Target, a RelE/ParE family toxin of a type II toxin-antitoxin system from Robiginitomaculaceae: MRRVKWAEKAEAEFLEAIDYISDDNPNAAEAVRQRIIETANLLGRRPIGRPGRMLNVYEKTVLKTSYILAYEVTDEEINIIRVIHSAQNWTPQNWPKD

Starting antibody Fv: VH: QVQLVQSGAEVKKPGSSVKVSCKASGGLSKVKKLSWVRQAPGQGLEWMGWIRTSRGKTNYAQKFQGRVIITADESSNTAYMELNSLKSEDTAVYYCAKQELIAELTPDDPSTYVLDIWGQGTMVTVSS VL: DIVLTQTPLSLPVSLGDQASISCRSSQSLLHSNGGTYVHWYLQKPGQSPKLLIYKTSNRASGVPDRFSGSGSGTDFTLKISRVEAEDLGVYFCSQYSQSLGFTFGAGTKLELK

Co-folded model of the target and the binder:
Amino acid sequence: MRRVKWAEKAEAEFLEAIDYISDDNPNAAEAVRQRIIETANLLGRRPIGRPGRMLNVYEKTVLKTSYILAYEVTDEEINIIRVIHSAQNWTPQNWPKD
Amino acid sequence: QVQLVQSGAEVKKPGSSVKVSCKASGGLSKVKKLSWVRQAPGQGLEWMGWIRTSRGKTNYAQKFQGRVIITADESSNTAYMELNSLKSEDTAVYYCAKQELIAELTPDDPSTYVLDIWGQGTMVTVSS
Amino acid sequence: DIVLTQTPLSLPVSLGDQASISCRSSQSLLHSNGGTYVHWYLQKPGQSPKLLIYKTSNRASGVPDRFSGSGSGTDFTLKISRVEAEDLGVYFCSQYSQSLGFTFGAGTKLELK
């Protein structure tokens, strides 16, 4: 069981996503918030993601949302490094490098 | 880090309008959501509405719907609140405040909003 | 509609006293869309309000540990363990909900006897 932590950029992206959705649909914002966090916590218990487009970066789609978690894995930790909206058509060429 | 600096006091006649400015030092892009709150003399606080500064989307309190217009100009780092058809009961100090989302990393802890950075206030006096 | 009722409206104290301020909501604040908490603001004389406590019991940055908040359901309390001169002013409880936005109690003035 790995400890889940969040990089500063991932926390900022998480807050931005929830804040954005809440402008128009606060109930949906709360549902998305809950699903993102539950998915992140599940990564600490189970290897449910897949290798991402960047070296040493894994991805997990947050079910019933348009969001993807990008994360790093060590023996002891899951480090959530990005919260990405899937509609942005991410490719290796435009993948954020942090 | 962000400071909100408001325009100076105003004296208005009934039936007129007032437009109060709120400049974000350090940039309006760092104030993603901005609320306006007023306080009549000796009274409590009354929320008027918010704006999403990057998009111009607004949400107004029902009491002010139809009389208030909140805008933002990113090029000047300034938000504005305009209140129309002024009455004597609109005499108040008007504050802008940064609206901050509080969202926890625990699924059972629902999110909320607070007003964490406030401007210095702008006194608007409505008298004949 | 949610009404926040603060008691007392005026709280005279001596420096060093313990102070307790109550905020009662007309409805339970346990809503899924963010209406589940009370927040506290302090407005010192001649100043704008400042966030003091968020989500019932969390101190905002720079707020001393002599301030504590508690409560659930409809009943919420702000306590000051030892009142200092800088604590004088008006305390407002507040809530946020999707349907109402921000609503505020009428305020409690903490003042010297």

The site lay mostly on helices, with an acidic patch around Asp19, Asp23 and Asp24 and a hydrophobic one around Trp6, Phe14, Leu15 and Ile18. Heavy-chain loops CDR-H1 and CDR-H2 faced the acids, while CDR-H3 covered the hydrophobic patch and hydrogen-bonded to Arg33 through its backbone.

All structures and effects here were computed by a prediction model, not measured. H: and L: mark the antibody's heavy and light chains, each numbered sequentially, and unprefixed residues are the target's. Each step modified the incumbent, the best design so far, and was compared with it.

## Step 1: H:110 and H:111

With H:proline 110 to lysine and H:serine 111 to aspartate, computed binding went down. H:Ser111 had hydrogen-bonded to Glu30 through both side chain and backbone, and aspartate kept neither bond, a plausible cost. Position H:110 only grazed the target either way.

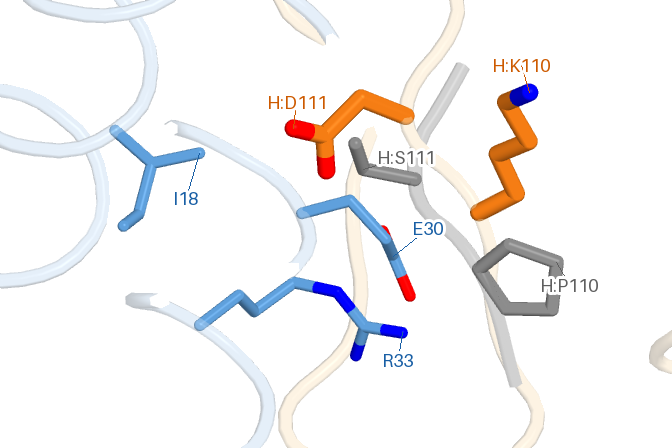
H:Lys110 and H:Asp111 with Ile18, Glu30 and Arg33, showing old side chains in gray, new ones in orange and target residues in blue. Only one of the repeated predictions is pictured each time, with dashes for its possible hydrogen bonds; some don't hold up in repeat predictions, and the text doesn't count them.

## Step 2: H:32 and H:106

H:lysine 32 to arginine and H:threonine 106 to valine were predicted to be tolerated, with no real gain, so the incumbent stayed. Arginine kept the salt bridge to Glu16, and valine kept the backbone hydrogen bond to Arg33. H:Tyr113 stopped packing against Asp19, but little else moved.

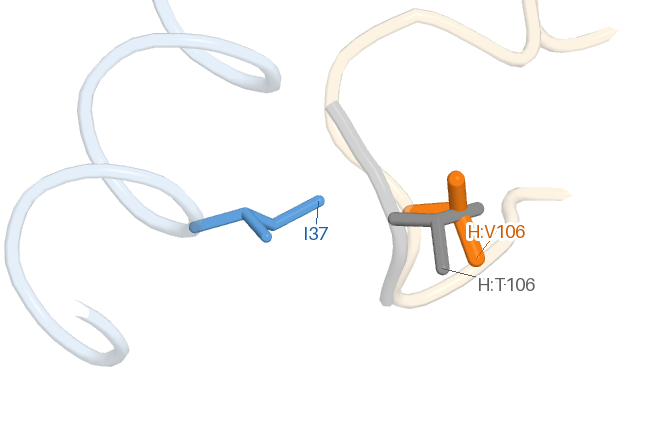
H:threonine 106 to valine, with Ile37.

## Step 3: H:52 and H:105

H:arginine 52 to phenylalanine and H:leucine 105 to lysine were predicted to be severely damaging. H:Arg52 had formed salt bridges with Asp19 and Asp23, and H:Leu105 had nestled against Trp6, Glu11 and Phe14. The variant could not be placed reliably on the target, so its contacts are unknown. Offering acids a greasy ring, or aromatic rings a charge, could each have contributed.

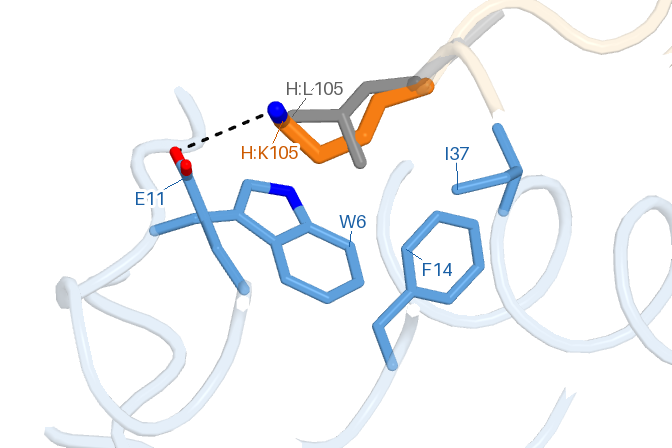
H:leucine 105 to lysine, with Trp6, Glu11, Phe14 and Ile37.

## Step 4: H:110 and H:111

The pair H:proline 110 to glutamine and H:serine 111 to glutamate came out behind in the prediction. Glutamate replaced serine's hydrogen bonds with a negative charge close to Glu30, probably a repulsive arrangement. Glutamine merely brushed Arg33, and H:Pro107 lost its backbone bond to that residue.

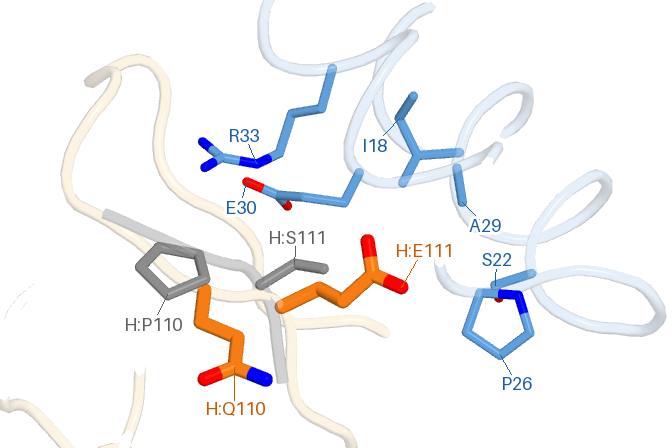
H:Gln110 and H:Glu111 with Ile18, Ser22, Pro26, Ala29, Glu30 and Arg33.

## Step 5: H:52, H:103 and H:104

H:arginine 52 to serine, H:alanine 103 to leucine and H:glutamate 104 to serine were predicted to improve binding, and all were carried forward. Where alanine had hardly reached the target, H:Leu103 packed against Phe14, Leu15, Ile18 and Arg33. Filling that hydrophobic space is an attractive explanation, though it was not tested alone.

H:Ser104 preserved the backbone bond to Arg33. H:Ser52 gave up arginine's salt bridges but hydrogen-bonded to Asp23, while H:Lys33 gained a bond to Ser22 and H:Arg55 one to the Tyr20 backbone.

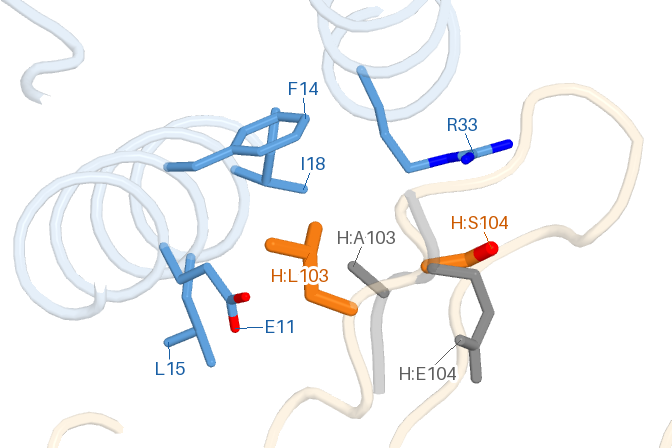
H:Leu103 and H:Ser104 with Glu11, Phe14, Leu15, Ile18 and Arg33.

## Step 6: H:52 and H:105

H:serine 52 to glycine with H:leucine 105 to valine was predicted to diminish binding. Glycine had no hydroxyl to offer Asp23, and the shorter valine touched Trp6 and Phe14 but no longer Glu11. H:Thr106 also lost its backbone bond to Arg33. A new bond from H:Lys33 to the Asp19 backbone apparently did not compensate.

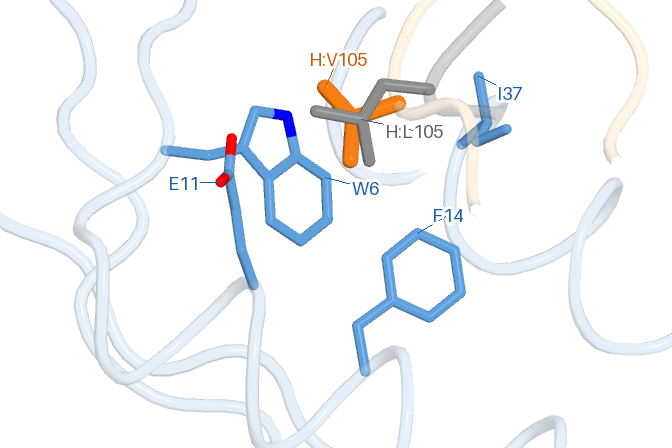
H:leucine 105 to valine, with Trp6, Glu11, Phe14 and Ile37.

## Step 7: H:32 and H:106

After H:lysine 32 to arginine and H:threonine 106 to isoleucine, computed binding went up, giving a new incumbent. Lysine had paired with Glu16. H:Arg32 instead formed salt bridges with Asp19 and Asp23, lay against Asp19 and hydrogen-bonded to its backbone. H:Ile106 kept the backbone bond to Arg33.

In step 2, the same arginine had stayed with Glu16. The removal of H:Arg52 in step 5 may have freed the aspartates for it, although the accompanying substitution at H:106 also differed.

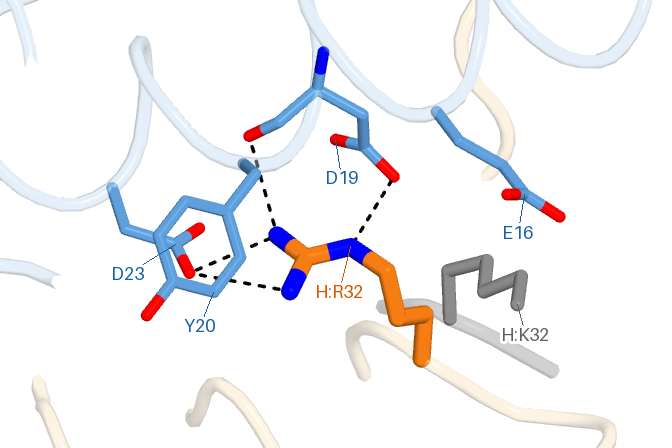
H:lysine 32 to arginine, with Glu16, Asp19, Tyr20 and Asp23.

## Step 8: H:103 and H:107

H:leucine 103 to glutamate and H:proline 107 to tyrosine came out far behind in the prediction. Glutamate still met Phe14 and Leu15, even bonding to the Leu15 backbone, but lost Ile18 and Arg33. Placing a charge on this hydrophobic surface was probably costly. Tyrosine kept the backbone bond to Arg33 and traded packing on Ile37 for Gln34 and Glu38.

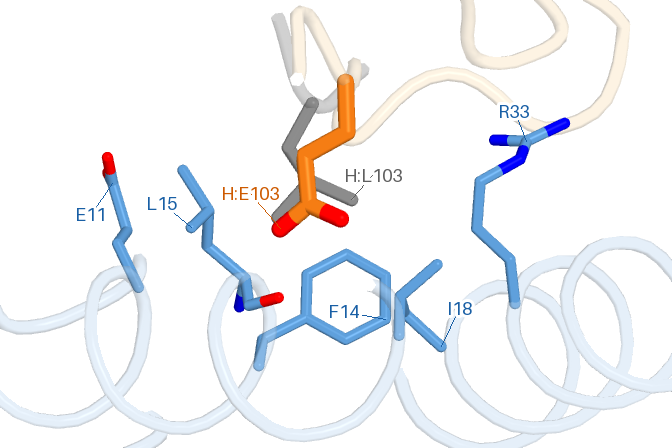
H:leucine 103 to glutamate, with Glu11, Phe14, Leu15, Ile18 and Arg33.

## Step 9: H:33, H:55 and H:107

Computed binding went down sharply with H:lysine 33 to valine, H:arginine 55 to valine and H:proline 107 to asparagine. H:Lys33 had formed salt bridges with Asp19 and Asp23, and H:Arg55 with Asp23 and Asp24. The short, neutral valines scarcely reached the acids, and H:Tyr113 lost its bond to Asp19. Asparagine kept proline's contacts and added Gln34, so the missing positive charges seem the likelier cause.

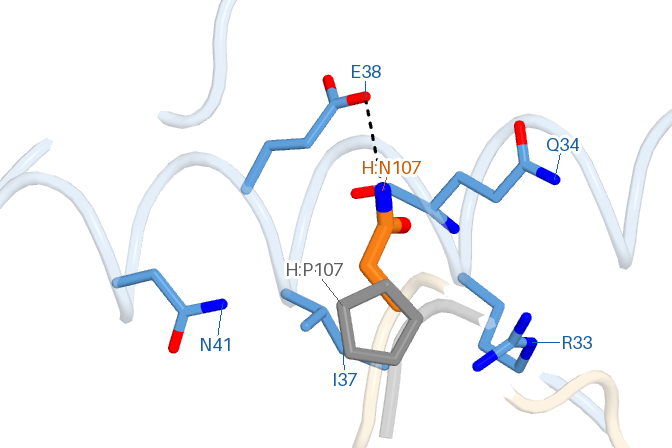
H:proline 107 to asparagine, with Arg33, Gln34, Ile37, Glu38 and Asn41.

## Step 10: H:32, H:109 and H:113

H:arginine 32 to tyrosine, H:aspartate 109 to glutamate and H:tyrosine 113 to histidine were predicted to impair binding. H:Tyr32 packed and hydrogen-bonded at Glu16, abandoning Asp19 and Asp23. Histidine lacked H:Tyr113's bonds to Asp19 and Ser22, and H:Lys33 also let go of Ser22. H:Glu109 restored a backbone bond to Arg33 that aspartate had lost by then, but the thinner polar network around Asp19 probably mattered more.

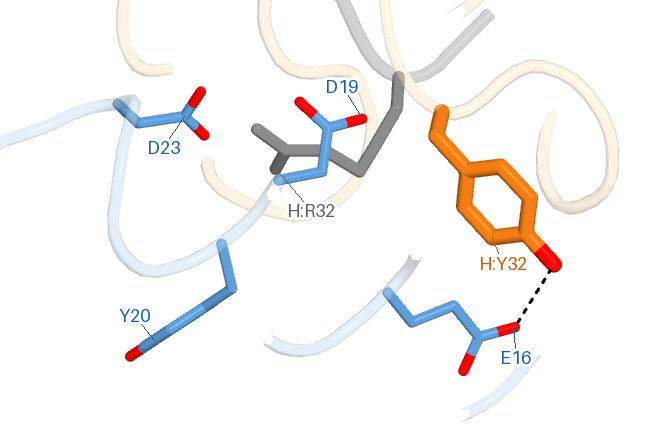
H:arginine 32 to tyrosine, with Glu16, Asp19, Tyr20 and Asp23.

## Step 11: H:33, H:55 and H:109

The combination of H:lysine 33 to aspartate, H:arginine 55 to threonine and H:aspartate 109 to glutamate was predicted to be highly damaging. H:Asp33 put a negative charge beside Asp19 and Asp23, likely turning attraction into repulsion. Threonine lost arginine's salt bridges and only skimmed Tyr20, while H:Tyr113 lost its bond to Ser22. Position H:109 made little contact before or after.

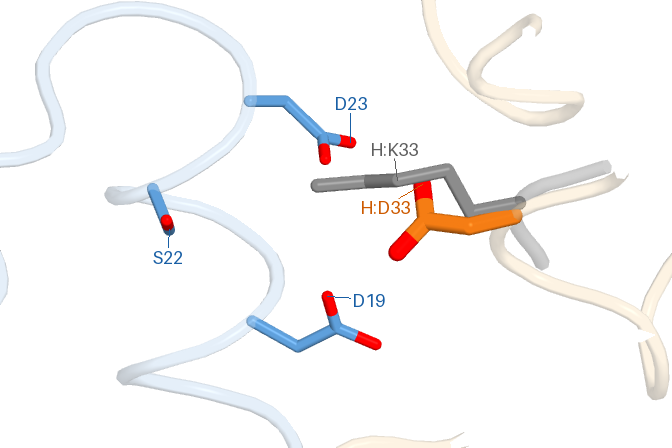
H:lysine 33 to aspartate, with Asp19, Ser22 and Asp23.

## Step 12: H:107, H:109 and L:33

H:proline 107 to leucine, H:aspartate 109 to glutamate and L:asparagine 33 to valine were predicted to boost binding, and this design became the incumbent. Leucine retained the Arg33 backbone bond and Ile37 packing while extending to Gln34 and Glu38. H:Glu109 bonded to Arg33 through its backbone, and L:Val33 settled against Glu30, which asparagine had hardly touched. Each added contact, so none can take sole credit.

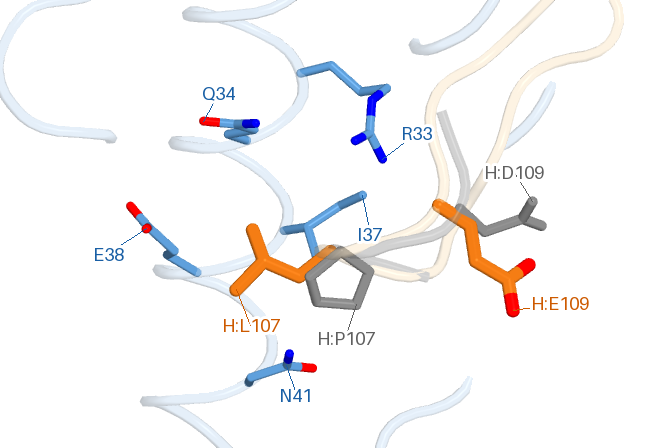
H:Leu107 and H:Glu109 with Arg33, Gln34, Ile37, Glu38 and Asn41.

## Step 13: H:105 and H:111

With H:leucine 105 to tyrosine and H:serine 111 to proline, the design came out behind in the prediction. Tyrosine met Trp6 and Phe14 but, like valine earlier, missed Glu11. H:Ser111 was by now only lightly engaged, and proline added packing on Arg33. The contacts did not clearly explain the decline.

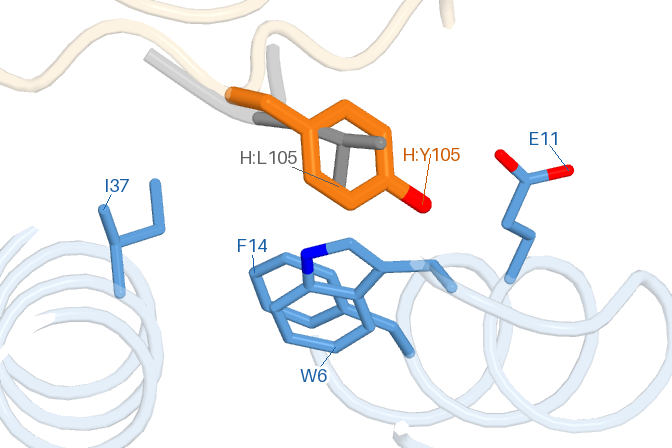
H:leucine 105 to tyrosine, with Trp6, Glu11, Phe14 and Ile37.

## Step 14: H:101, H:109 and H:113

H:leucine 101 to valine, H:glutamate 109 to aspartate and H:tyrosine 113 to valine were predicted to diminish binding. Each shortened a side chain and lost something. H:Val101 kept Leu15 and Asp19 but missed Ile18, H:Asp109 dropped the backbone bond to Arg33, and H:Val113 had no hydroxyl for Asp19 or Ser22 and made no lasting contact.

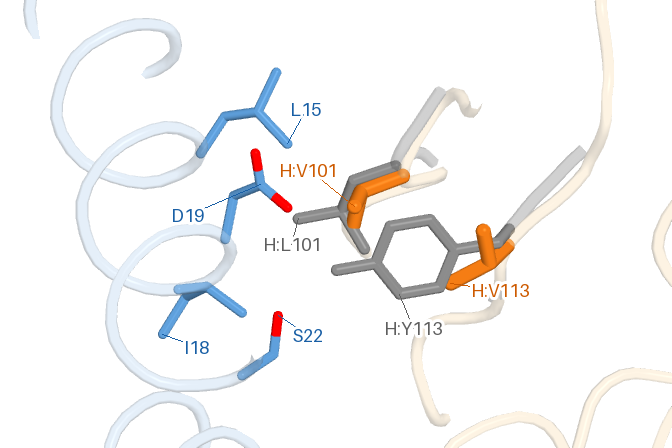
H:Val101 and H:Val113 with Leu15, Ile18, Asp19 and Ser22.

## Step 15: H:104 and H:106

Following H:serine 104 to glutamate and H:isoleucine 106 to tryptophan, computed binding went down. Both positions lost their backbone bonds to Arg33, as did H:Leu107, which also left Gln34 and Glu38. New contacts, including a salt bridge from H:Asp108 to Arg33, suggested a rearranged loop. Since glutamate at H:104 had bonded to Arg33 in the starting design, the bulky tryptophan is the likelier cause.

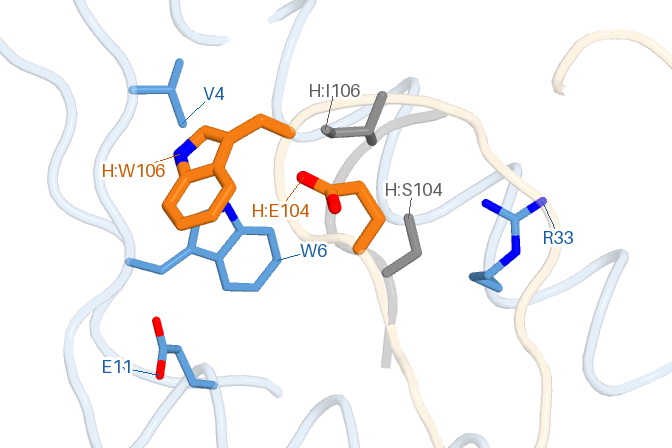
H:Glu104 and H:Trp106 with Val4, Trp6, Glu11 and Arg33.

## Step 16: H:52 and H:105

H:serine 52 to proline and H:leucine 105 to phenylalanine were predicted to be tolerated, about level with the incumbent, which was retained. Phenylalanine reproduced leucine's packing on Trp6, Glu11 and Phe14. Proline rested against Asp23 instead of hydrogen-bonding to it. Gains by H:Lys33 may have offset losses at H:Trp50, H:Leu101 and H:Tyr113.

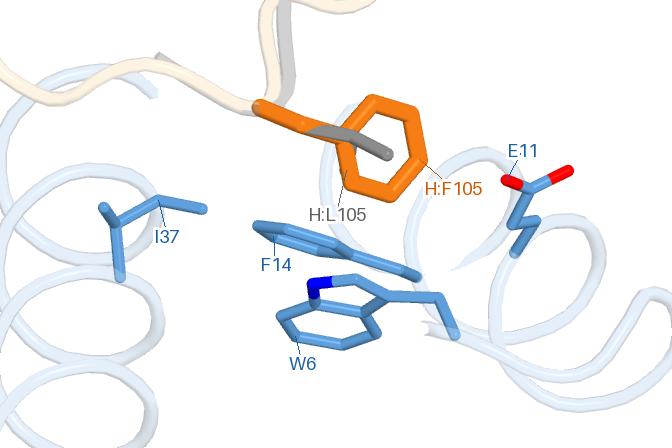
H:leucine 105 to phenylalanine, with Trp6, Glu11, Phe14 and Ile37.

## Step 17: H:105 and H:106

H:leucine 105 to asparagine and H:isoleucine 106 to valine were predicted to impair binding. The polar asparagine left Trp6, Glu11 and Phe14 and only grazed Ile37. Valine kept the backbone bond to Arg33, which points to lost packing at H:105 as the probable cause.

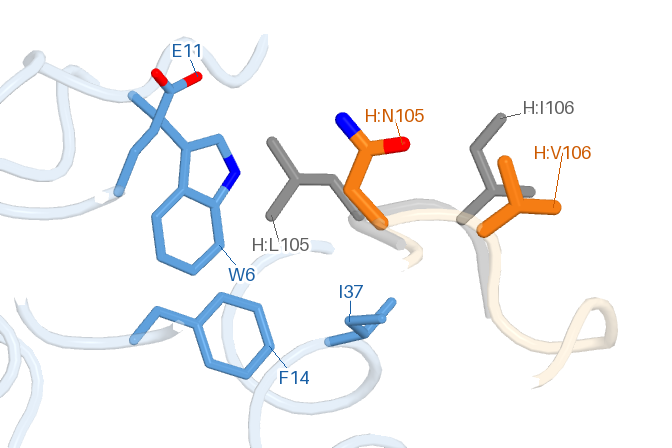
H:Asn105 and H:Val106 with Trp6, Glu11, Phe14 and Ile37.

## What the target wants

The best design came from step 12 and combined the substitutions of steps 5, 7 and 12. It came out far ahead of the start in the prediction, with a confidently modelled interface.

Final Fv: VH: QVQLVQSGAEVKKPGSSVKVSCKASGGLSKVRKLSWVRQAPGQGLEWMGWISTSRGKTNYAQKFQGRVIITADESSNTAYMELNSLKSEDTAVYYCAKQELILSLILDEPSTYVLDIWGQGTMVTVSS VL: DIVLTQTPLSLPVSLGDQASISCRSSQSLLHSVGGTYVHWYLQKPGQSPKLLIYKTSNRASGVPDRFSGSGSGTDFTLKISRVEAEDLGVYFCSQYSQSLGFTFGAGTKLELK

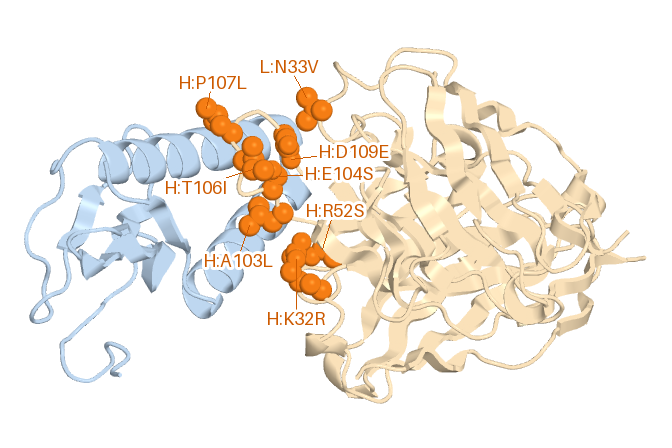
The final complex, with the target in pale blue, the antibody in pale orange and side chains that differ from the start as orange spheres.

Because substitutions came in groups, preferences at single positions are inferences. Facing Asp19, Asp23 and Asp24, the predictions favored long, positive side chains: H:Arg32, H:Lys33 and H:Arg55, supported by H:Lys57 and by H:Tyr113's hydrogen bonds to Asp19 and Ser22. Position H:52 could be small and neutral.

On the hydrophobic patch, they favored leucines at H:101, H:103 and H:105, with phenylalanine an apparent alternative at H:105. They also favored preserving the backbone bonds from H:104, H:106, H:107 and H:109 to Arg33, with H:Leu107 and L:Val33 adding packing nearby.

The predictions argued against stripping positive charge from H:33 and H:55, placing acids at H:33 or H:111 near the target's own, putting polar or charged side chains at H:103 or H:105, and crowding H:106 with a large ring.